Client: The target is Complexin-2 from Oscillospiraceae, with this sequence: MMMQVEVHLLDYLALRAGCTYLSDLHRPGPGQRARLCRALAELAPDCAPQREWDDAVAYLTGGPPAPGPEAAKAALLDWLDQPHTN

The starting binder is this nanobody: DVQLVESGGGLVQPGGSLRLSCAASGFTISDYAMGWFRQAPGKEREFIGAILAGSSYTYYEVSEKGRFTISRDNSKNTLYLQMNSLRPEDTAVYYCAAGRITGRSMTIDYWGQGTLVTVSS

Folding the sequences together gives this model.
Amino acid sequence: MMMQVEVHLLDYLALRAGCTYLSDLHRPGPGQRARLCRALAELAPDCAPQREWDDAVAYLTGGPPAPGPEAAKAALLDWLDQPHTN
Amino acid sequence: DVQLVESGGGLVQPGGSLRLSCAASGFTISDYAMGWFRQAPGKEREFIGAILAGSSYTYYEVSEKGRFTISRDNSKNTLYLQMNSLRPEDTAVYYCAAGRITGRSMTIDYWGQGTLVTVSS
Repeated sequence: MMMQVEVHLLDYLALRAGCTYLSDLHRPGPGQRARLCRALAELAPDCAPQREWDDAVAYLTGGPPAPGPEAAKAALLDWLDQPHTN
Repeated sequence: DVQLVESGGGLVQPGGSLRLSCAASGFTISDYAMGWFRQAPGKEREFIGAILAGSSYTYYEVSEKGRFTISRDNSKNTLYLQMNSLRPEDTAVYYCAAGRITGRSMTIDYWGQGTLVTVSS
């Protein structure tokens, strides 16, 4: 009997980006942004339930839930592509 | 021979703390995703959290965040579970596990024999 555990979307993104803490996703260092973008781009929208996409949008962008996983993925990619000023 | 041996279980009062250890032999724990599960009487084995291979990143099941902390000492080839603010509902056999991550899935390859934690007055 094989036991299998799904890694939640935000934790998977943090792992793929090379983070030590989930909060590192707010200020990704050199290369972390590229890895995060690549990891996110490779994920199909149906890879996670709506709740996990909502959590990711809220955590990364501070914004409201997107109207579906496809829109959530697009919003996250767009947010990552934008320059941020202090 | 691959072996995982848990220790540190026992009787503890509600609100108390307990630290479990899992000594690994036959493999290097930093090469695996190392995790903790538990099984209460009459229930299915449930995931607590894991520390991922080659990484300092620790993943927890959301309901357990804040009370339980997983850590790894690679020099001792040992995994730990620190449990705080224990409740009677935490009474279970606690299992150490070693697995691999492929994509978003973690598959368990090896299990320890378990250590019993009883939280009771």

Numbering runs sequentially along each chain, not by an antibody scheme. How does the nanobody sit on the target?

Consultant: The structures and binding effects here are computed estimates, which only experiments could confirm. CDR3 lies along the target's N-terminal strand, with binder I108, M106 and R104 making backbone-to-backbone hydrogen bonds to target M3, V5 and V7, respectively. R104 also forms salt bridges with target E6 and E52. The binder's framework residues F37, R45, F47 and W111 gather around target M3 and V5. In CDR2, L52 rests on target L15, while S56, Y57 and Y59 supply hydrogen bonds around target T20, D11 and H8.

Client: The first round is Y59->I, in CDR2. How does it fare?

Consultant: It ranks about level with the start, so Y59 stays. The tyrosine hydrogen bonds to the backbone of target E6 and H8 and lies against V7, H8 and D11. Isoleucine keeps only the D11 contact, and binder S56 loses its hydrogen bond to target T20. The contacts do not explain why these losses cost so little.

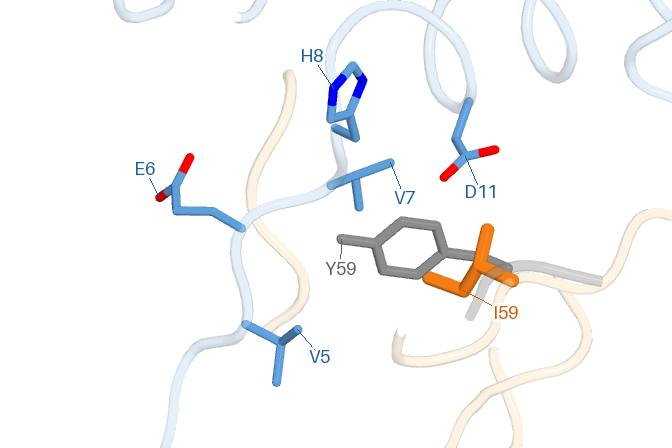
Y59->I, with the old side chain in gray, the new one in orange, and target residues including E6, V7, H8 and D11 in blue. Only one of the repeated predictions is pictured each time, with dashes for its possible hydrogen bonds; the text follows the consensus of the predictions, so the two can differ.

Client: What about Y59->H?

Consultant: That mutation is predicted to destabilize the complex and is dropped. There is no reliable placement for this variant, so its contacts are unknown. Histidine is shorter than tyrosine and more polar than isoleucine, so it may reproduce neither the reach of one nor the nonpolar surface of the other.

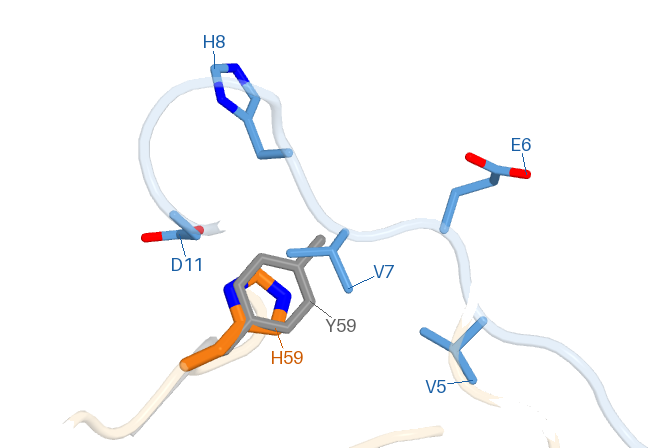
Y59->H, shown with target V5, E6, V7, H8 and D11.

Client: Still in CDR2, what does L52->D do?

Consultant: The ranking is essentially unchanged, and leucine remains. Leucine sits against target L15, whereas aspartate only grazes it, and binder M106 also loses its packing with target V5. A charged group is a poor partner for leucine, so the tolerance suggests that the original L15 contact contributes little.

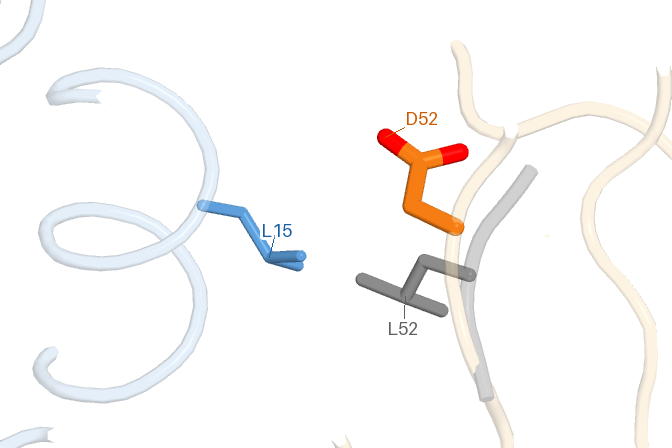
L52->D beside target L15.

Client: And M106->I, in CDR3?

Consultant: It ranks higher and becomes the working design. The backbone hydrogen bond to target V5 persists, while the side chain shifts its packing from V5 to V7. Binder R104 also settles against target E6. Beta-branched residues such as isoleucine favor an extended backbone, which plausibly suits a segment paired with a target strand.

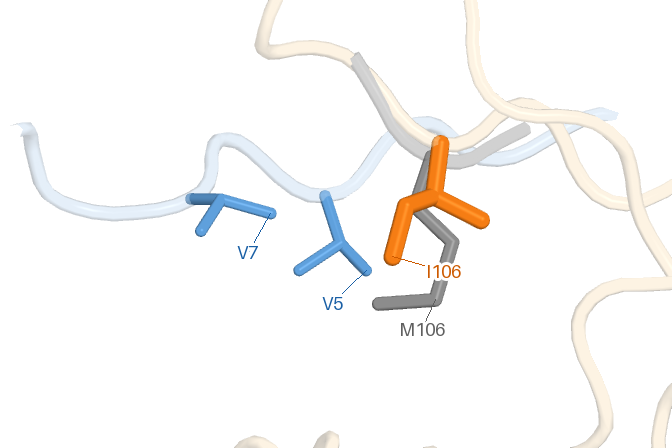
M106->I with target V5 and V7.

Client: How does I106->Y compare with that?

Consultant: Tyrosine ranks lower, so I106 is kept. The backbone bond to target V5 survives, but the side chain leaves V7 for V5, and binder T107 loses a hydrogen bond to target Q4. Both methionine and tyrosine lack the V7 contact and trail isoleucine, suggesting that a compact, branched side chain reaching V7 fits better.

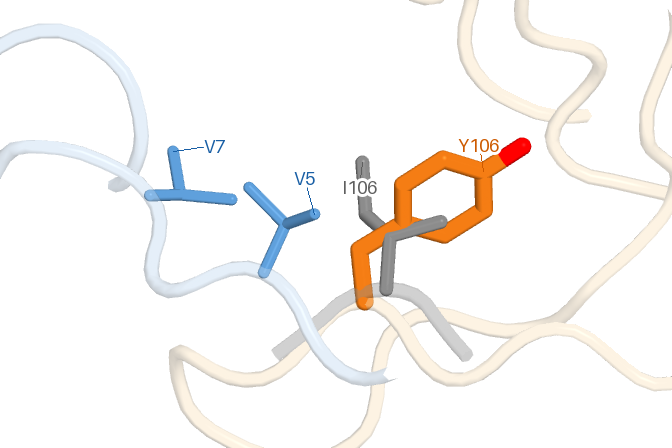
I106->Y with target V5 and V7.

Client: Back in CDR2, what comes of L52->F?

Consultant: This is predicted to stabilize the complex, and F52 joins I106 in the working design. Where leucine meets only target L15, phenylalanine spans L15 and V7, and binder I106 gains packing against target V5. The larger ring probably covers this hydrophobic patch in a way that neither leucine nor aspartate can.

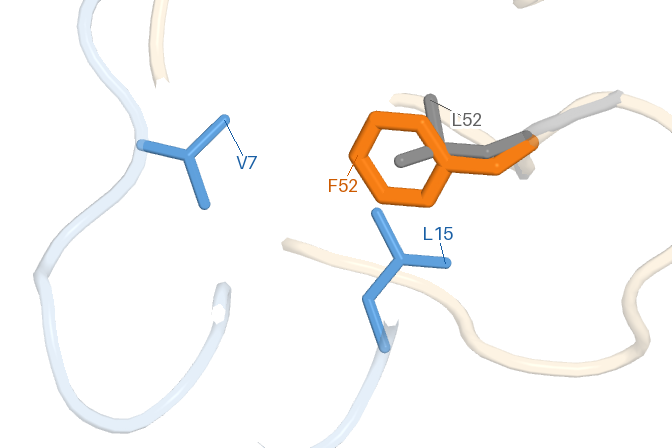
L52->F near target V7 and L15.

Client: What happens with R104->T, in CDR3?

Consultant: It makes no clear difference, and the working design keeps R104. Arginine forms salt bridges with target E6 and E52, hydrogen bonds to the backbone of V7 and C47, and lies against L9, Y12 and A48. Threonine retains just the backbone pairing with V7 and the Y12 contact. The salt bridges may be worth less than they appear, since charged groups must shed water to pair, or threonine's preference for strands may compensate.

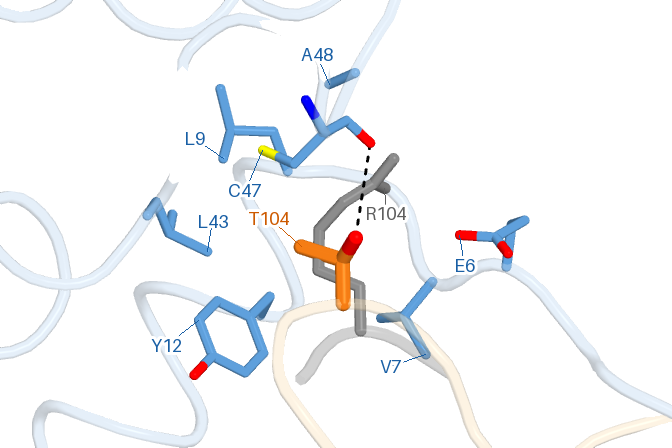
R104->T among target E6, V7, L9, Y12, C47 and A48.

Client: And R104->D at the same position?

Consultant: Aspartate ranks far lower and is discarded. The predictions give no dependable bound arrangement, so there are no new contacts to compare. A likely cause is repulsion, because a negative charge replaces a positive one beside target E6 and E52. That would fit neutral threonine being tolerated.

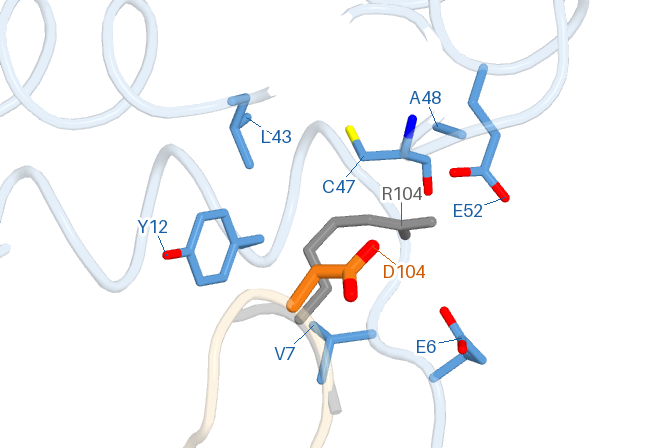
R104->D with target residues including E6, Y12, C47 and E52.

Client: Further along CDR3, how does I108->F do?

Consultant: The predictions have it stabilizing the complex, so F108 is carried forward with F52 and I106. The backbone hydrogen bond to target M3 holds, while side-chain packing moves from M3 to V5. Binder I106 gives up its own contact with that valine's side chain, and binder D109 gains one with target M2. The ring may fill the space by V5 more fully, leaving I106 to cover V7.

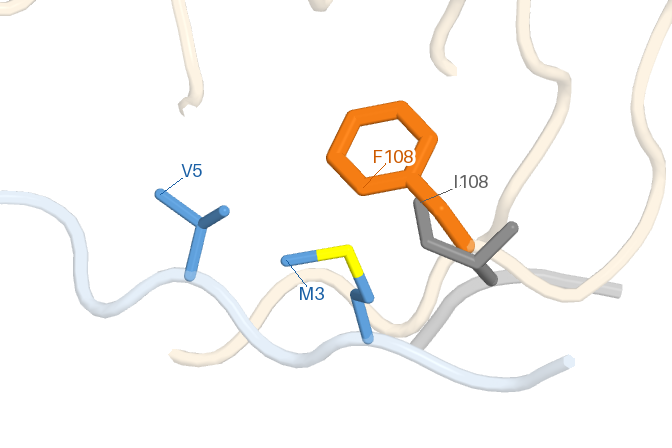
I108->F alongside target M3 and V5.

Client: What is the result for I101->M, also in CDR3?

Consultant: It ties with the working design, more or less, and is not adopted. Isoleucine contacts target Y12, and the longer methionine extends to V7 and L15 as well. Binder F52 already covers those two, so the additions may be redundant, or offset by the cost of ordering a flexible side chain.

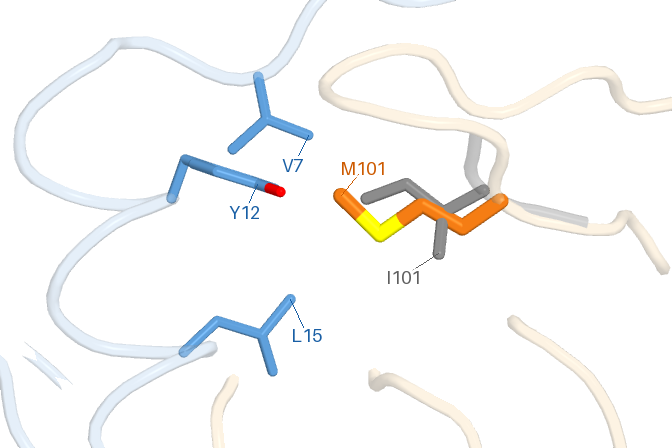
I101->M with target V7, Y12 and L15.

Client: How about S105->W in the same loop?

Consultant: The ranking hardly moves, so serine stays. Serine only brushes target Q4, V5 and E6, while tryptophan lies against all of them. Binder R104 gains packing with target E6, but binder D109 loses target M2. These changes may cancel, or covering this largely polar stretch may simply bring little reward.

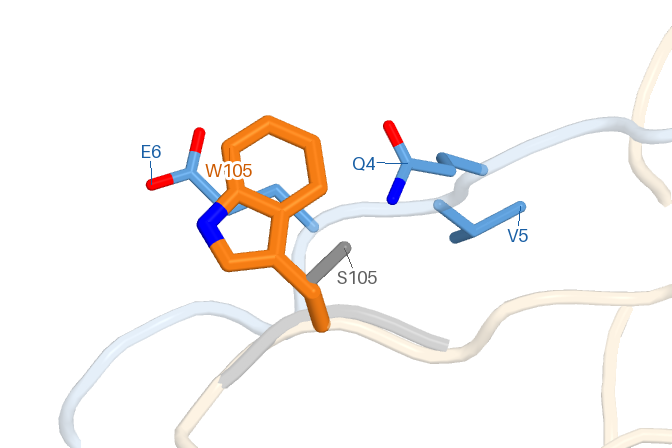
S105->W beside target Q4, V5 and E6.

Client: What does the round with G103->V show?

Consultant: No appreciable change is predicted, and glycine is retained. This CDR3 glycine has only a glancing contact with target Y12, and valine merely skims Y12 and L43. There seems to be room for a side chain here, but no snug pocket for valine.

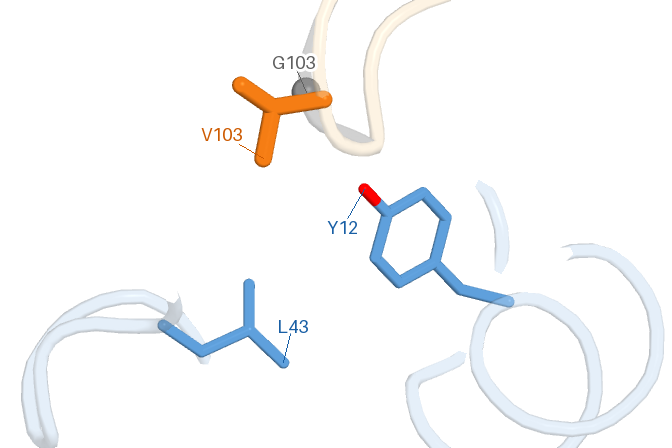
G103->V near target Y12 and L43.

Client: Where does R104->F land?

Consultant: It lands lower in the ranking, so arginine remains. Phenylalanine keeps the backbone pairing with target V7 and lies against L9, Y12, L43 and C47, but forfeits the salt bridges and the hydrogen bond to C47. Elsewhere, binder Y59 loses its bond to the target H8 backbone, binder I101 loses target Y12, and binder D109 loses target M2. Threonine gives up the salt bridges without penalty, so the likelier problem is a rigid, bulky ring disturbing the wider interface.

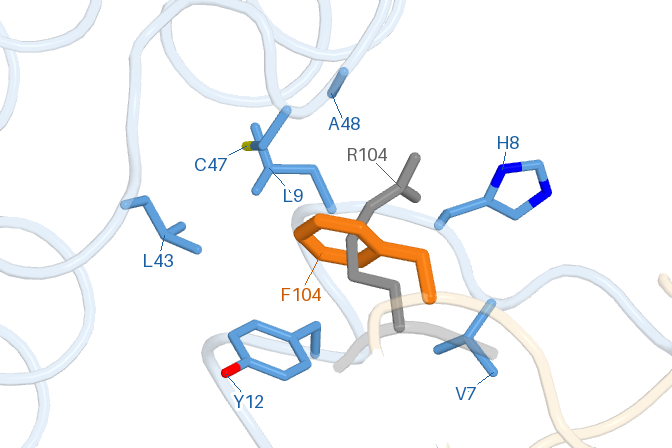
R104->F among target V7, H8, L9, Y12, L43 and C47.

Client: And S55->F, in CDR2?

Consultant: That comes out about even, and S55 is kept. Serine sits at the fringe of target L15 and C19. Phenylalanine makes fuller contact with L15, but binder F52 loses target V7, so one hydrophobic contact appears to be traded for another.

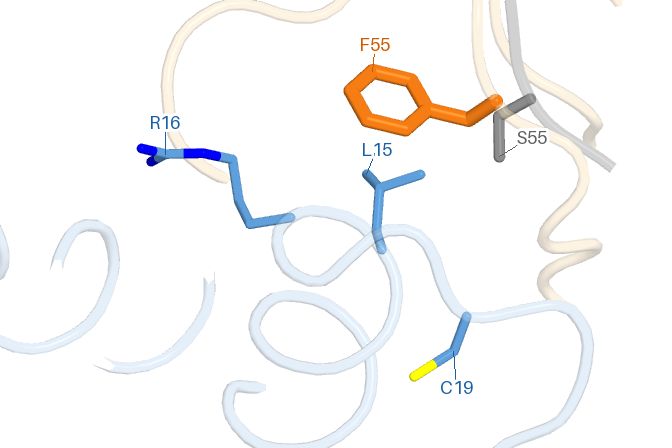
S55->F with target L15, R16 and C19.

Client: What does G103->I do in CDR3?

Consultant: It leaves the ranking much as it is, so glycine stays. Like valine, isoleucine adds only a faint touch on target L43 to the one on Y12, although binder R104 gains packing with target E6. Neither branched side chain seems to bury enough surface to matter.

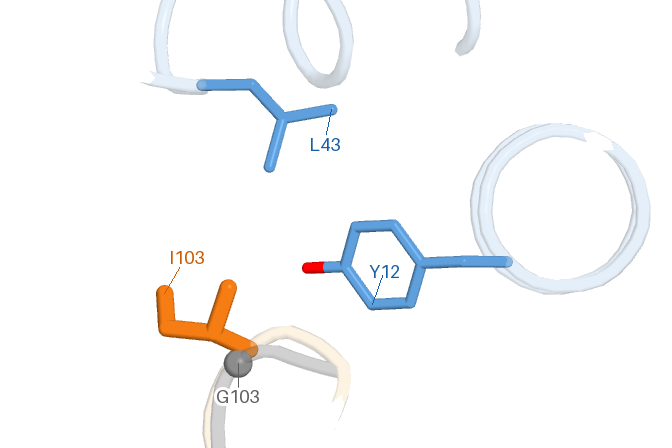
G103->I near target Y12 and L43.

Client: How does S105->H turn out?

Consultant: Its predicted effect is roughly neutral, and it is not taken up. Histidine replaces serine's light contacts with packing against target Q4 and E6 and a hydrogen bond to E6. Binder R104 also gains packing there, but binder T107 and D109 lose theirs with target Q4 and M2, respectively. As with tryptophan, local gains may be balanced by losses along the strand.

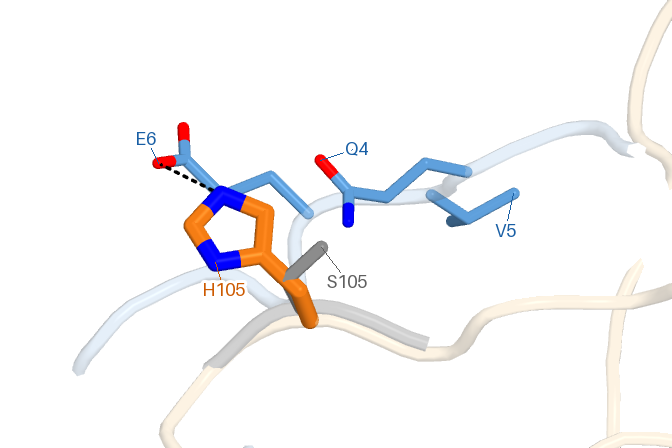
S105->H beside target Q4, V5 and E6.

Client: Which design comes out best overall?

Consultant: The one carrying L52->F + M106->I + I108->F, which ranks far higher than the start and has a confidently predicted interface. Its sequence is: DVQLVESGGGLVQPGGSLRLSCAASGFTISDYAMGWFRQAPGKEREFIGAIFAGSSYTYYEVSEKGRFTISRDNSKNTLYLQMNSLRPEDTAVYYCAAGRITGRSITFDYWGQGTLVTVSS

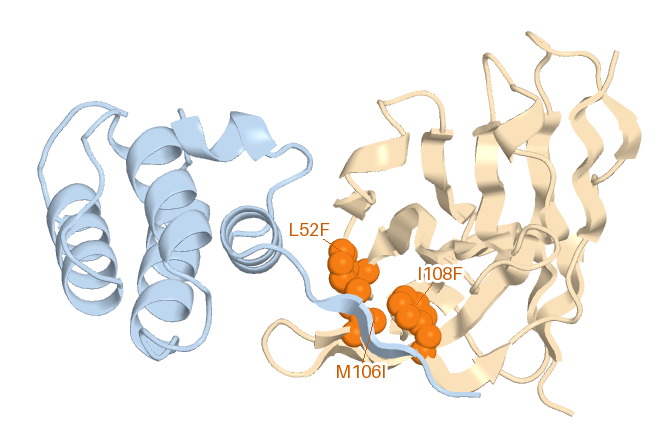
The whole final complex, with the target in pale blue, the binder in pale orange, and the side chains from L52->F + M106->I + I108->F as orange spheres.

Client: So what does this target want from a binder?

Consultant: The predictions favor a CDR3 that pairs with the target's N-terminal strand, through backbone hydrogen bonds from binder positions 104, 106 and 108 to target V7, V5 and M3. Around that pairing they reward well-fitted hydrophobic side chains: isoleucine at 106 against target V7, phenylalanine at 108 against target V5, and phenylalanine at 52 spanning target V7 and L15.

Binder F37, R45, F47 and W111 cover target M1, M3 and V5, while binder S56 and Y57 hydrogen bond to target T20 and D11, though no round tests those positions. At binder 104, arginine complements target E6 and E52, yet threonine does about as well. At 59, tyrosine and isoleucine are likewise comparable.

The predictions argue most strongly against aspartate at 104, beside the target's acidic residues, and also against phenylalanine there, tyrosine at 106 and histidine at 59. The larger side chains tried at 55, 101, 103 and 105 bring no clear gain, so extra contact alone is not enough. The modelled improvements come from fitting the hydrophobic surface of target V5, V7 and L15 while keeping the backbone pairing intact.